# Substitutions in a nanobody against a Eubacteriales recombinase

The target was a resolvase/invertase-type recombinase catalytic domain-containing protein from Eubacteriales.

Target sequence: MSRCCIYCRIGGTANEPNQIAMNSQLEMLRKAAEDLGLTVVAEVTVFESGTDLQRQSIKTLIRDGKHGVYDCVLIVDPSSLLRSAEGCTLIGQKLNRHGIRVYTPQGKIQLAPPHAFFYSRYHKEGENDFGPGK

Starting nanobody, numbered sequentially rather than by an antibody scheme: QVQLVESGGGLVQAGGSLRLSCAASGFTFDIIKMRWYRQAPGKEREWVAAIITDDGDTYYADSVKGRFTISRDNAKNTVYLQMNSLKPEDTAVYYCNVRVRGGEYDFENYWGQGTQVTVSA

Computed backbone of the complex, before any changes:
Amino acid sequence: MSRCCIYCRIGGTANEPNQIAMNSQLEMLRKAAEDLGLTVVAEVTVFESGTDLQRQSIKTLIRDGKHGVYDCVLIVDPSSLLRSAEGCTLIGQKLNRHGIRVYTPQGKIQLAPPHAFFYSRYHKEGENDFGPGK
Amino acid sequence: QVQLVESGGGLVQAGGSLRLSCAASGFTFDIIKMRWYRQAPGKEREWVAAIITDDGDTYYADSVKGRFTISRDNAKNTVYLQMNSLKPEDTAVYYCNVRVRGGEYDFENYWGQGTQVTVSA
């Protein structure tokens, strides 16, 4: 049973329209967690208030995943984590390295392409049981 | 066949110590981390401690820092939780957990059956 962290980010300040949007996103993600069979153990909400705040919430997210507080992250889409494709790839690699699965309401997603690191523990013996094939 | 066998639980007075053990066997996949969780009656299961396989680093929940120590014996594939200065609020069933990579993007948790720790005033 997967222990899930819901992570929500709304751009802008914590004004009434943005709080309504945040509540709507949370409600949708709670429903999606139920539909996906995920047990919600944490909910993180942030309003866009600058790059540093958003980076701190991501560092904490990765750290808590590494430590084992949760085993998967549920987001609306990758832009919730970071606005750049390169940044999302790096975040995805860190999450995958620490055994953290990423979900959207549509199901499991891959934030980073397959990487040789996933096979570095001598999976390269000429056979490829876990191939890069995604 | 994968097995996790916990031992070392019991009844102890406040201020006492216990050492939990978890022997892991039958794993053919990469173990990412080994962890301890606990669940008190009527509460959600909570993370207590972790040891990361690739660097050996250890991490603890704030409620147990300085009192509990996670360690492992790679030769025996066994993880330990040394619990010192125990408090009544540490009373719970303690679960061993192993997080493994089964495939490129596939992960699994394996759980022990749990061992009861009871700390009396």
């Amino acid at each position: 049973m997967s222990r899930c962290c819901i992570y929500c980010r709304i751009g802008g300040t914590a004004n009434e329209p943005n709080q309504i949007a945040m509540n709507s996103q949370l409600e949708m993600l709670r429903k999606a967690a139920e539909d996906l069979g995920l047990t919600v153990v944490a909910e993180v909400t942030v309003f866009e208030s600058g790059t540093d705040l958003q980076r701190q919430s991501i560092k904490t997210l990765i750290r808590d995943g590494k430590h084992g507080v949760y085993d998967c992250v549920l987001i609306v889409d990758p832009s919730s984590l970071l606005r750049s494709a390169e940044g999302c790839t790096l975040i995805g690699q860190k999450l995958n390295r620490h055994g953290i699965r990423v979900y959207t309401p549509q199901g499991k997603i891959q934030l980073a392409p397959p990487h040789a690191f996933f096979y570095s523990r001598y999976h390269k013996e000429g056979e490829n049981d876990f191939g890069p094939g995604k | 066949q994968v097995q996790l066998v916990e031992s070392g639980g019991g009844l102890v007075q406040a201020g006492g110590s216990l050492r939990l053990s978890c022997a892991a066997s039958g794993f053919t996949f990469d173990i990412i981390k080994m962890r301890w969780y606990r669940q008190a009656p009527g509460k959600e299961r909570e993370w207590v401690a972790a040891i990361i396989t690739d660097d050996g680093d250890t991490y603890y929940a704030d409620s147990v820092k300085g009192r509990f120590t996670i360690s492992r014996d790679n030769a025996k594939n066994t993880v330990y939780l040394q619990m010192n200065s125990l408090k009544p609020e540490d009373t719970a069933v303690y679960y061993c957990n192993v997080r493994v990579r089964g495939g490129e993007y596939d992960f699994e948790n394996y759980w022990g059956q749990g061992t009861q720790v009871t700390v009396s005033a």

All structures and binding changes described here were predicted by computer, not measured in experiments.

## R101L + G102V + D106T

With R101L + G102V + D106T in CDR3, predicted affinity fell sharply. In the starting design, the first baseline, binder Arg101 hydrogen-bonded to target Asn96, binder Asp106 formed a salt bridge with the target's own Arg101, and binder Gly102 had no stable partner. Removing those polar interactions may have mattered, but the variant could not be placed reliably on the target, and no single substitution could be blamed.

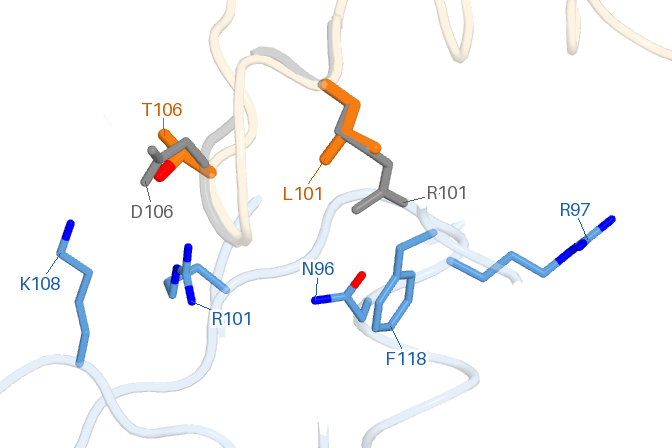
R101L and D106T laid onto the baseline pose near target Asn96 and Arg101, with old side chains in gray, new ones in orange and target residues in blue. In every panel, a dashed line is a polar contact in that particular model; only those that persist from model to model count as bonds in the text.

## D30N + E104A + N109D

D30N + E104A + N109D was predicted to be very harmful, and left the binding mode uncertain. Binder Asp30 and Glu104 had made little or no contact, whereas Asn109 in CDR3 hydrogen-bonded to target Asp71. An aspartate there would put two negative charges together, one plausible cause of the loss.

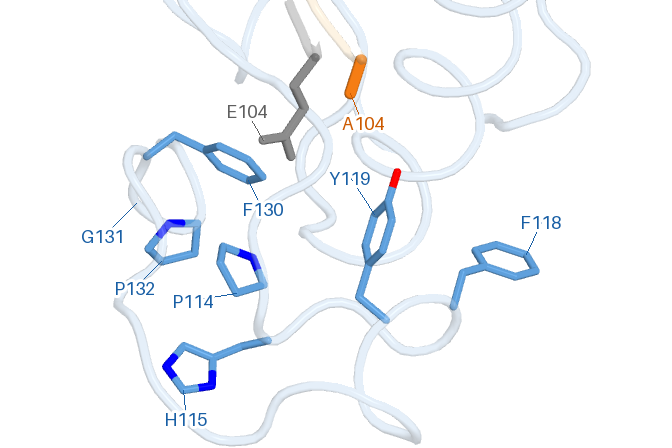
E104A beside target Pro114, His115 and Phe118.

## R35F + R99K + Y105H

Computed binding went far down with R35F + R99K + Y105H. Binder Arg35 in CDR1 and Arg99 in CDR3 had both formed salt bridges with target Asp71, while Tyr105 lay against target Asn96 and Gln110. Phenylalanine has no charge and lysine offers fewer hydrogen bonds than arginine, so the hold on Asp71 may have suffered. No dependable complex emerged to check this.

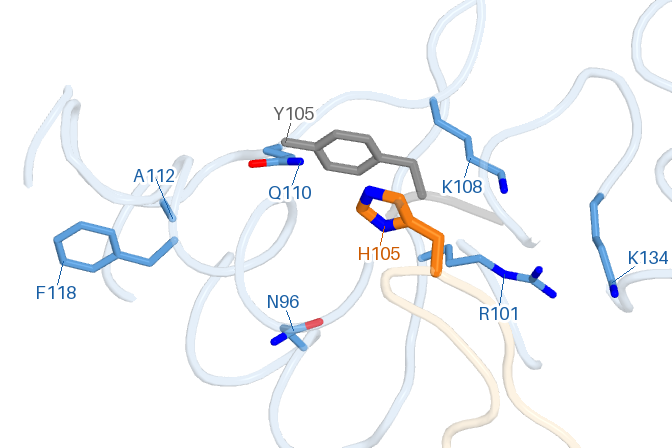
Y105H among target Asn96, Arg101 and Gln110.

## A50V + Y59R + F107W

The predicted effect of A50V + Y59R + F107W was strongly negative. In CDR2, Ala50 had grazed target His67 and Tyr59 had rested on it, while Phe107 in CDR3 sat against target Asn96, Gly99 and Arg101. Added bulk or charge may have fitted poorly, though the modelled arrangement was too uncertain to tell.

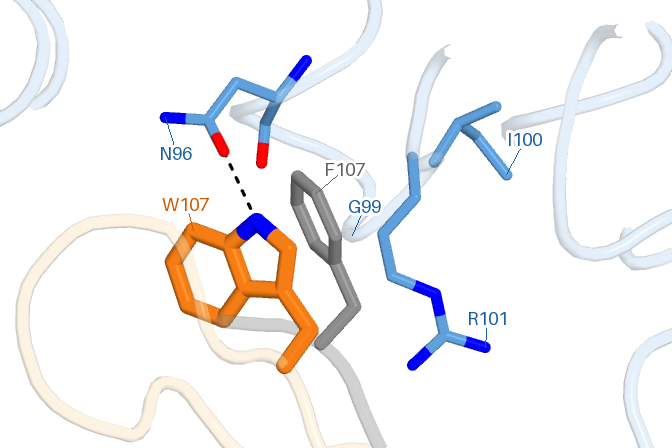
F107W next to target Asn96, Gly99 and Arg101.

## R35K + Y59G + F107Y

R35K + Y59G + F107Y was expected to reduce affinity greatly, and gave no trustworthy pose. It shortened a salt-bridge partner of target Asp71, removed the ring lying on target His67 and added a hydroxyl to the ring near target Gly99. Their separate costs could not be untangled.

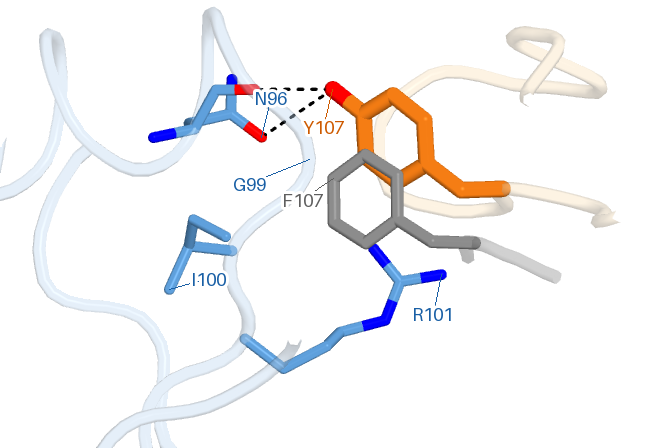
F107Y with target Asn96, Gly99, Ile100 and Arg101.

## G102L + Y105L + D106T

G102L + Y105L + D106T was predicted to be harmless but no improvement, so the baseline stayed. Binder Leu102 found no lasting partner. Leu105 lost the tyrosine's contact with target Asn96, but still met target Gln110 and kept its backbone hydrogen bond to target Arg101. Thr106 gave up the salt bridge to that arginine.

The bridge therefore seemed dispensable, which shifted suspicion in the first variant toward R101L.

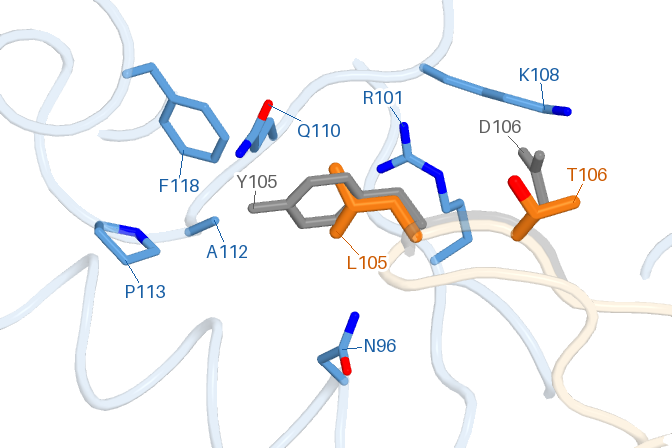
Y105L and D106T near target Asn96, Arg101 and Gln110.

## I52V + D54E + Y59G

With I52V + D54E + Y59G in CDR2, predicted affinity rose, and the variant became the baseline. The smaller Val52 still leaned on target Lys66, and the longer Glu54 preserved the salt bridge to target Arg97. Gly59 hardly reached target His67, but the unchanged binder Asp57 now hydrogen-bonded to that histidine and pressed against Lys66.

Trimming nearby side chains may have let Asp57 settle in, although no substitution could be credited alone.

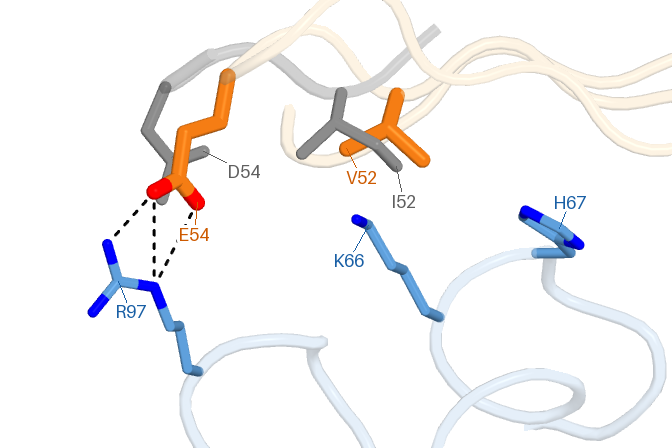
D54E and I52V facing target Lys66, His67 and Arg97.

## F107Q

F107Q made computed binding go down. Binder Phe107 had covered target Asn96 and Gly99, whereas glutamine held no steady contact. The nanobody shifted: its Glu104 lost a backbone hydrogen bond to target Asn96, and its Tyr105 came away from target Asn96 and Gln110. A new salt bridge from binder Glu108 to target Arg101 did not compensate, suggesting that the phenyl ring helped seat CDR3.

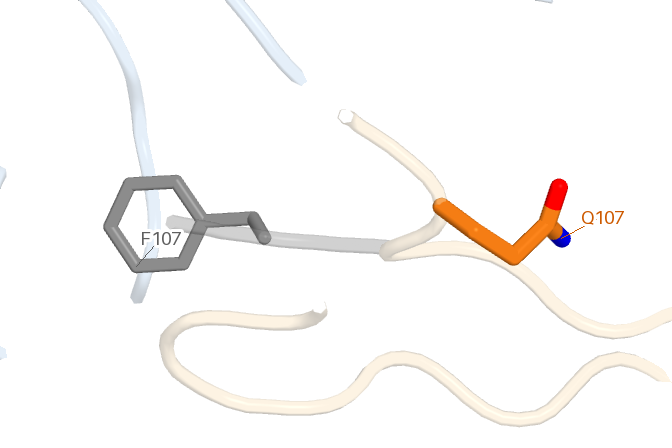
F107Q, with the old binder laid onto the new pose and no target residue close enough to draw.

## D106N

D106N was predicted to be helpful and was carried forward. In this baseline, binder Asp106 only brushed target Arg101, and the similarly sized but neutral asparagine had no persistent contact. The gain belonged to this one CDR3 substitution, but its contacts did not explain it.

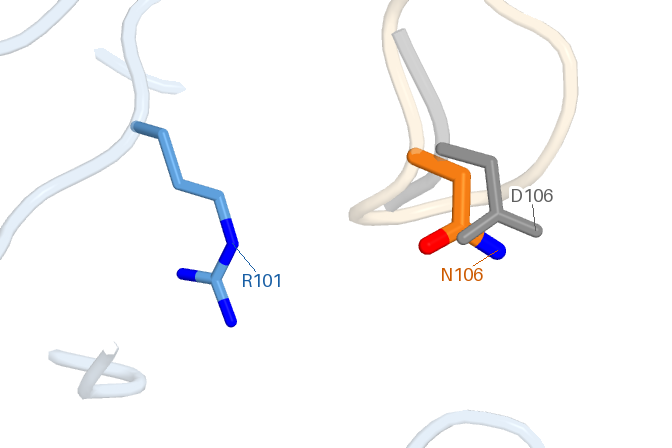
D106N beside target Arg101.

## Y105Q

Predicted affinity held about level with Y105Q, which was not adopted. Binder Tyr105 had lain across target Asn96, Gln110 and Pro114, with hydrogen bonds to Arg101, Gln110 and the Ala112 backbone. Glutamine still touched Gln110 and hydrogen-bonded to target Arg101. New packing elsewhere, of binder Lys33 on target Gly68 and binder Arg101 on target Asn96, may have offset the missing ring.

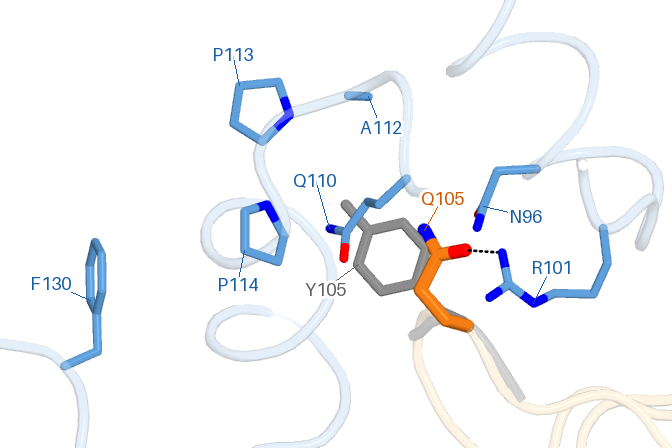
Y105Q among target Asn96, Arg101, Gln110 and Pro114.

## E104M + Y105I + F107T

E104M + Y105I + F107T had a large negative predicted effect. Binder Glu104 had hydrogen-bonded to target Asn96 and the His115 backbone, while methionine simply lay against target Phe118 and Tyr119. Ile105 kept its backbone bond to target Arg101 but moved its packing to target Glu125, and Thr107 reached only target Gly99.

The Arg101 residues of the two chains also came close together. That repulsion, the lost hydrogen bonds and the removal of binder Phe107 could all have contributed.

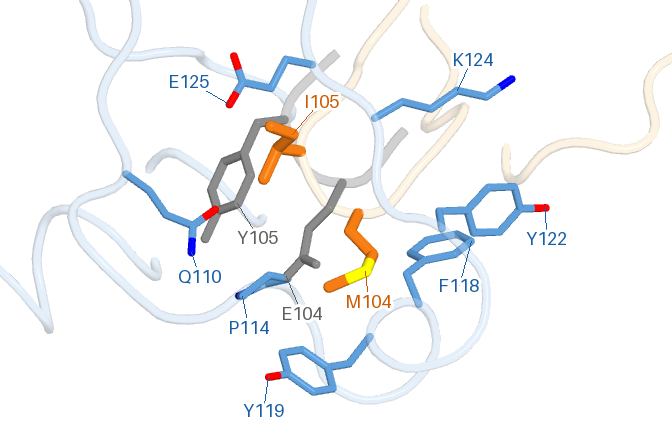
Y105I and E104M near target Phe118, Tyr119 and Glu125.

## I32L + G102I + Y105Q

I32L + G102I + Y105Q was expected to enhance affinity and became the baseline. In CDR1, Leu32 traded packing on target His98 for glancing contacts with Arg97, His98 and Gly99. Binder Ile102, like the glycine before it, just skimmed target Tyr122. Gln105 gave up the tyrosine's reach to target Pro114, but hydrogen-bonded to target Asn96 and Arg101 and rested against Arg101 and Gln110.

Elsewhere, binder Lys33 gained contact with target Gly68, binder Arg101 lost a bond to the target Arg97 backbone, and Phe107 left target Arg101. Because Y105Q alone had been neutral, the gain probably needed at least one of its companions.

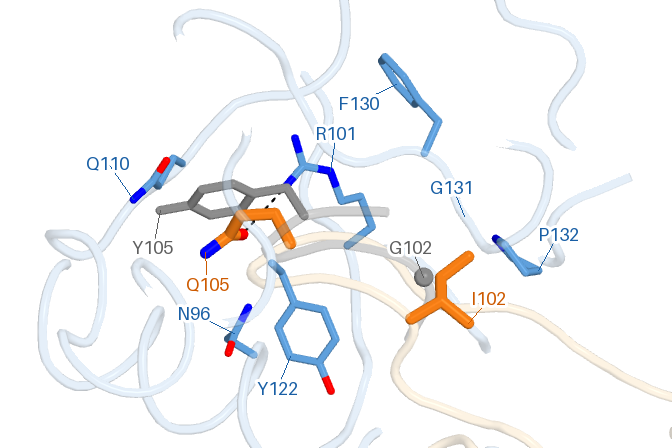
Y105Q and G102I with target Asn96, Arg101, Gln110 and Tyr122.

## D55F

D55F was predicted to be harmful. Asp55 in CDR2 had formed a salt bridge with target Lys66, and phenylalanine found nothing steady to replace it. Among other rearrangements, binder Thr58 lost its backbone hydrogen bond to target His67, and Glu104 slipped off target Phe118. A negative charge appeared to suit this spot better than an aromatic ring.

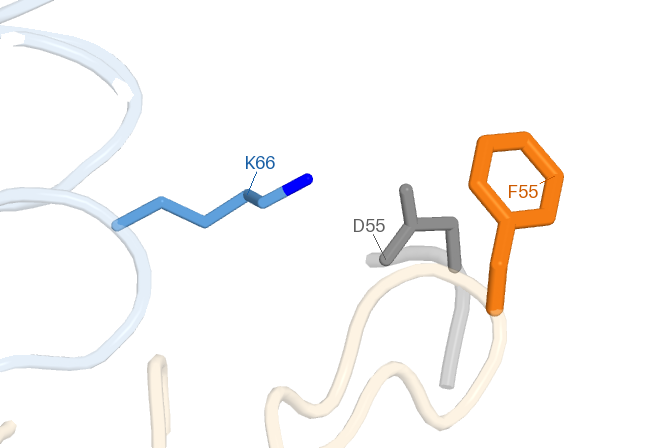
D55F next to target Lys66.

## D30G + N109L + Y110F

After D30G + N109L + Y110F, computed binding went down. Asp30 in CDR1 had by now acquired a salt bridge to target Arg121, which glycine erased. Binder Leu109 still touched target Asp71 but could not reproduce the asparagine's hydrogen bond, and Thr58 again lost its bond to target His67. Neither ring at binder position 110 engaged the target, so the lost polar interactions were the likelier cause.

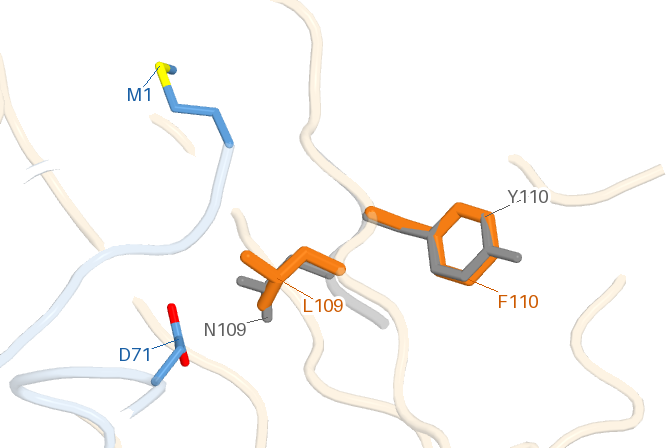
N109L and Y110F near target Met1 and Asp71, with the old binder laid onto the new pose.

## N106S

The predicted effect of N106S was neutral, and the baseline kept asparagine. Binder Asn106 had only grazed target Lys108, and serine made no regular contact. Binder Gln105 lost a hydrogen bond to target Arg101 at no evident cost. Either small, uncharged side chain seemed acceptable here.

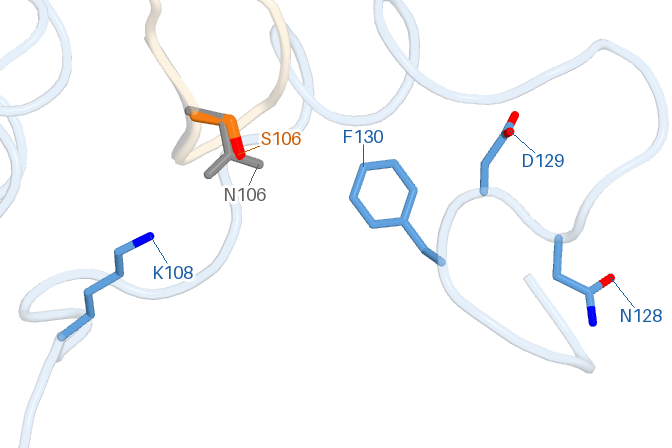
N106S near target Lys108, Asn128, Asp129 and Phe130.

## A50W + V52R + R101Y

With A50W + V52R + R101Y, predicted affinity fell steeply, and no reliable complex was found. Binder Ala50 had fitted against target His67, where tryptophan might be too large, and Val52 against target Lys66, which could repel arginine. Binder Arg101 had hydrogen-bonded to target Asn96 while lying along Phe118 and Tyr122, a double role that tyrosine might not fill. Any of these could have caused the drop.

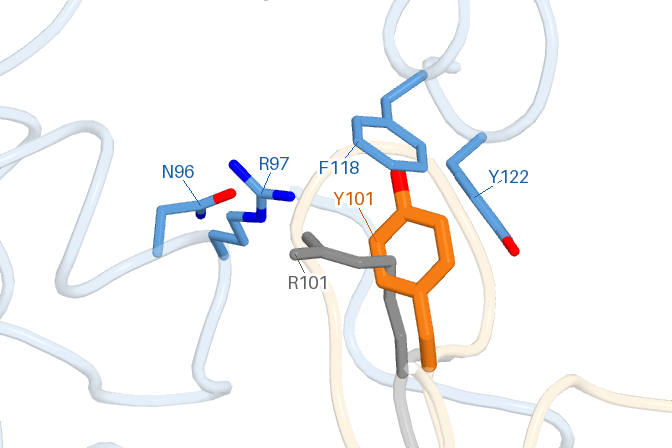
R101Y laid onto the baseline pose among target Asn96, Arg97, Phe118 and Tyr122.

## K33S + R99S + G103N

K33S + R99S + G103N was expected to reduce affinity. Lys33 in CDR1 had hydrogen-bonded to the backbone of target Gly65, Lys66 and His98, whereas serine scarcely reached Lys66. Binder Ser99 lost the arginine's hold on target Asp71 and Gly99, and Asn103 lost the glycine's faint contact with target Tyr122.

The pose moved, and binder Arg35 lost its own salt bridge to Asp71. The serines probably lacked the length and charge to anchor this region.

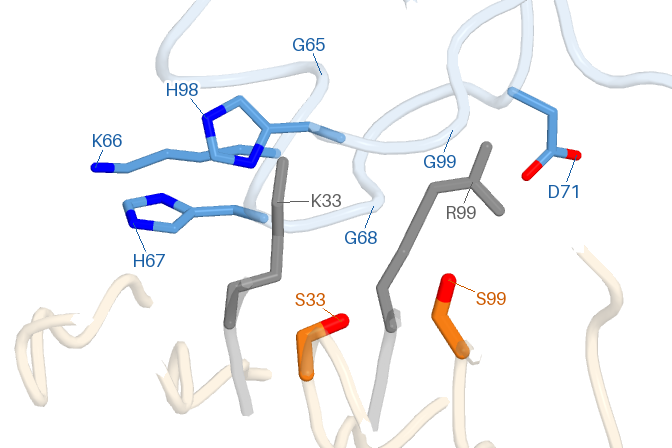
K33S and R99S facing target Gly65, Lys66, Asp71, His98 and Gly99.

## The final design and what the predictions favor

The best design was the baseline established by I32L + G102I + Y105Q, which also carried I52V + D54E + Y59G and D106N. Its predicted binding was far better than that of the starting nanobody, and its interface was modelled with confidence.

Final sequence: QVQLVESGGGLVQAGGSLRLSCAASGFTFDILKMRWYRQAPGKEREWVAAIVTEDGDTGYADSVKGRFTISRDNAKNTVYLQMNSLKPEDTAVYYCNVRVRIGEQNFENYWGQGTQVTVSA

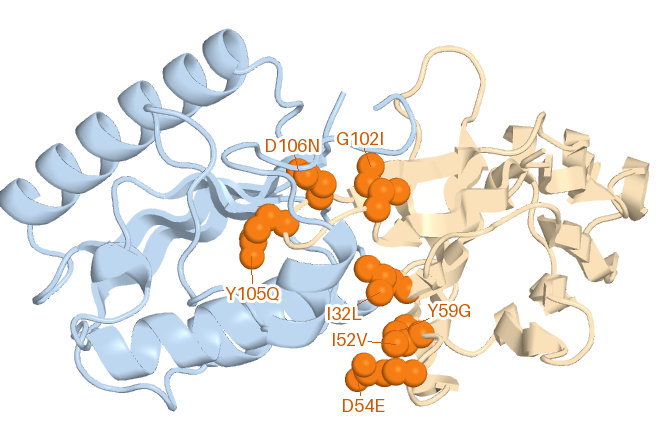
The final complex, with the target in pale blue, the binder in pale orange and side chains that differ from the start as orange spheres.

The predictions favor a binder that matches this target's charges. Binder Arg35 and Arg99 pair with target Asp71, Asn109 adds a hydrogen bond to it, and the long Lys33 reaches the target backbone. Acidic binder residues meet the basic sites: Asp55 and Asp57 at target Lys66, Glu54 at target Arg97 and Asp30 at target Arg121. Around target Lys66 and His67, compact residues at binder positions 50, 52 and 59 appear to fit, while framework Tyr37 and Trp47 supply aromatic packing nearby.

In CDR3, the predictions favor Arg101 and Glu104 spanning target Asn96 and Phe118, with Phe107 against target Asn96 and Gly99. Binder position 105 accepts tyrosine or glutamine, and 106 does well with a small, neutral polar residue.

The clearest things to avoid, each tested alone, are trading binder Phe107 for a polar side chain like glutamine and Asp55 for a hydrophobic ring. Combined substitutions also argue, less directly, against shortening the basic anchors, crowding CDR2 with bulky or positive residues, and facing target Asp71 with an acidic or nonpolar side chain.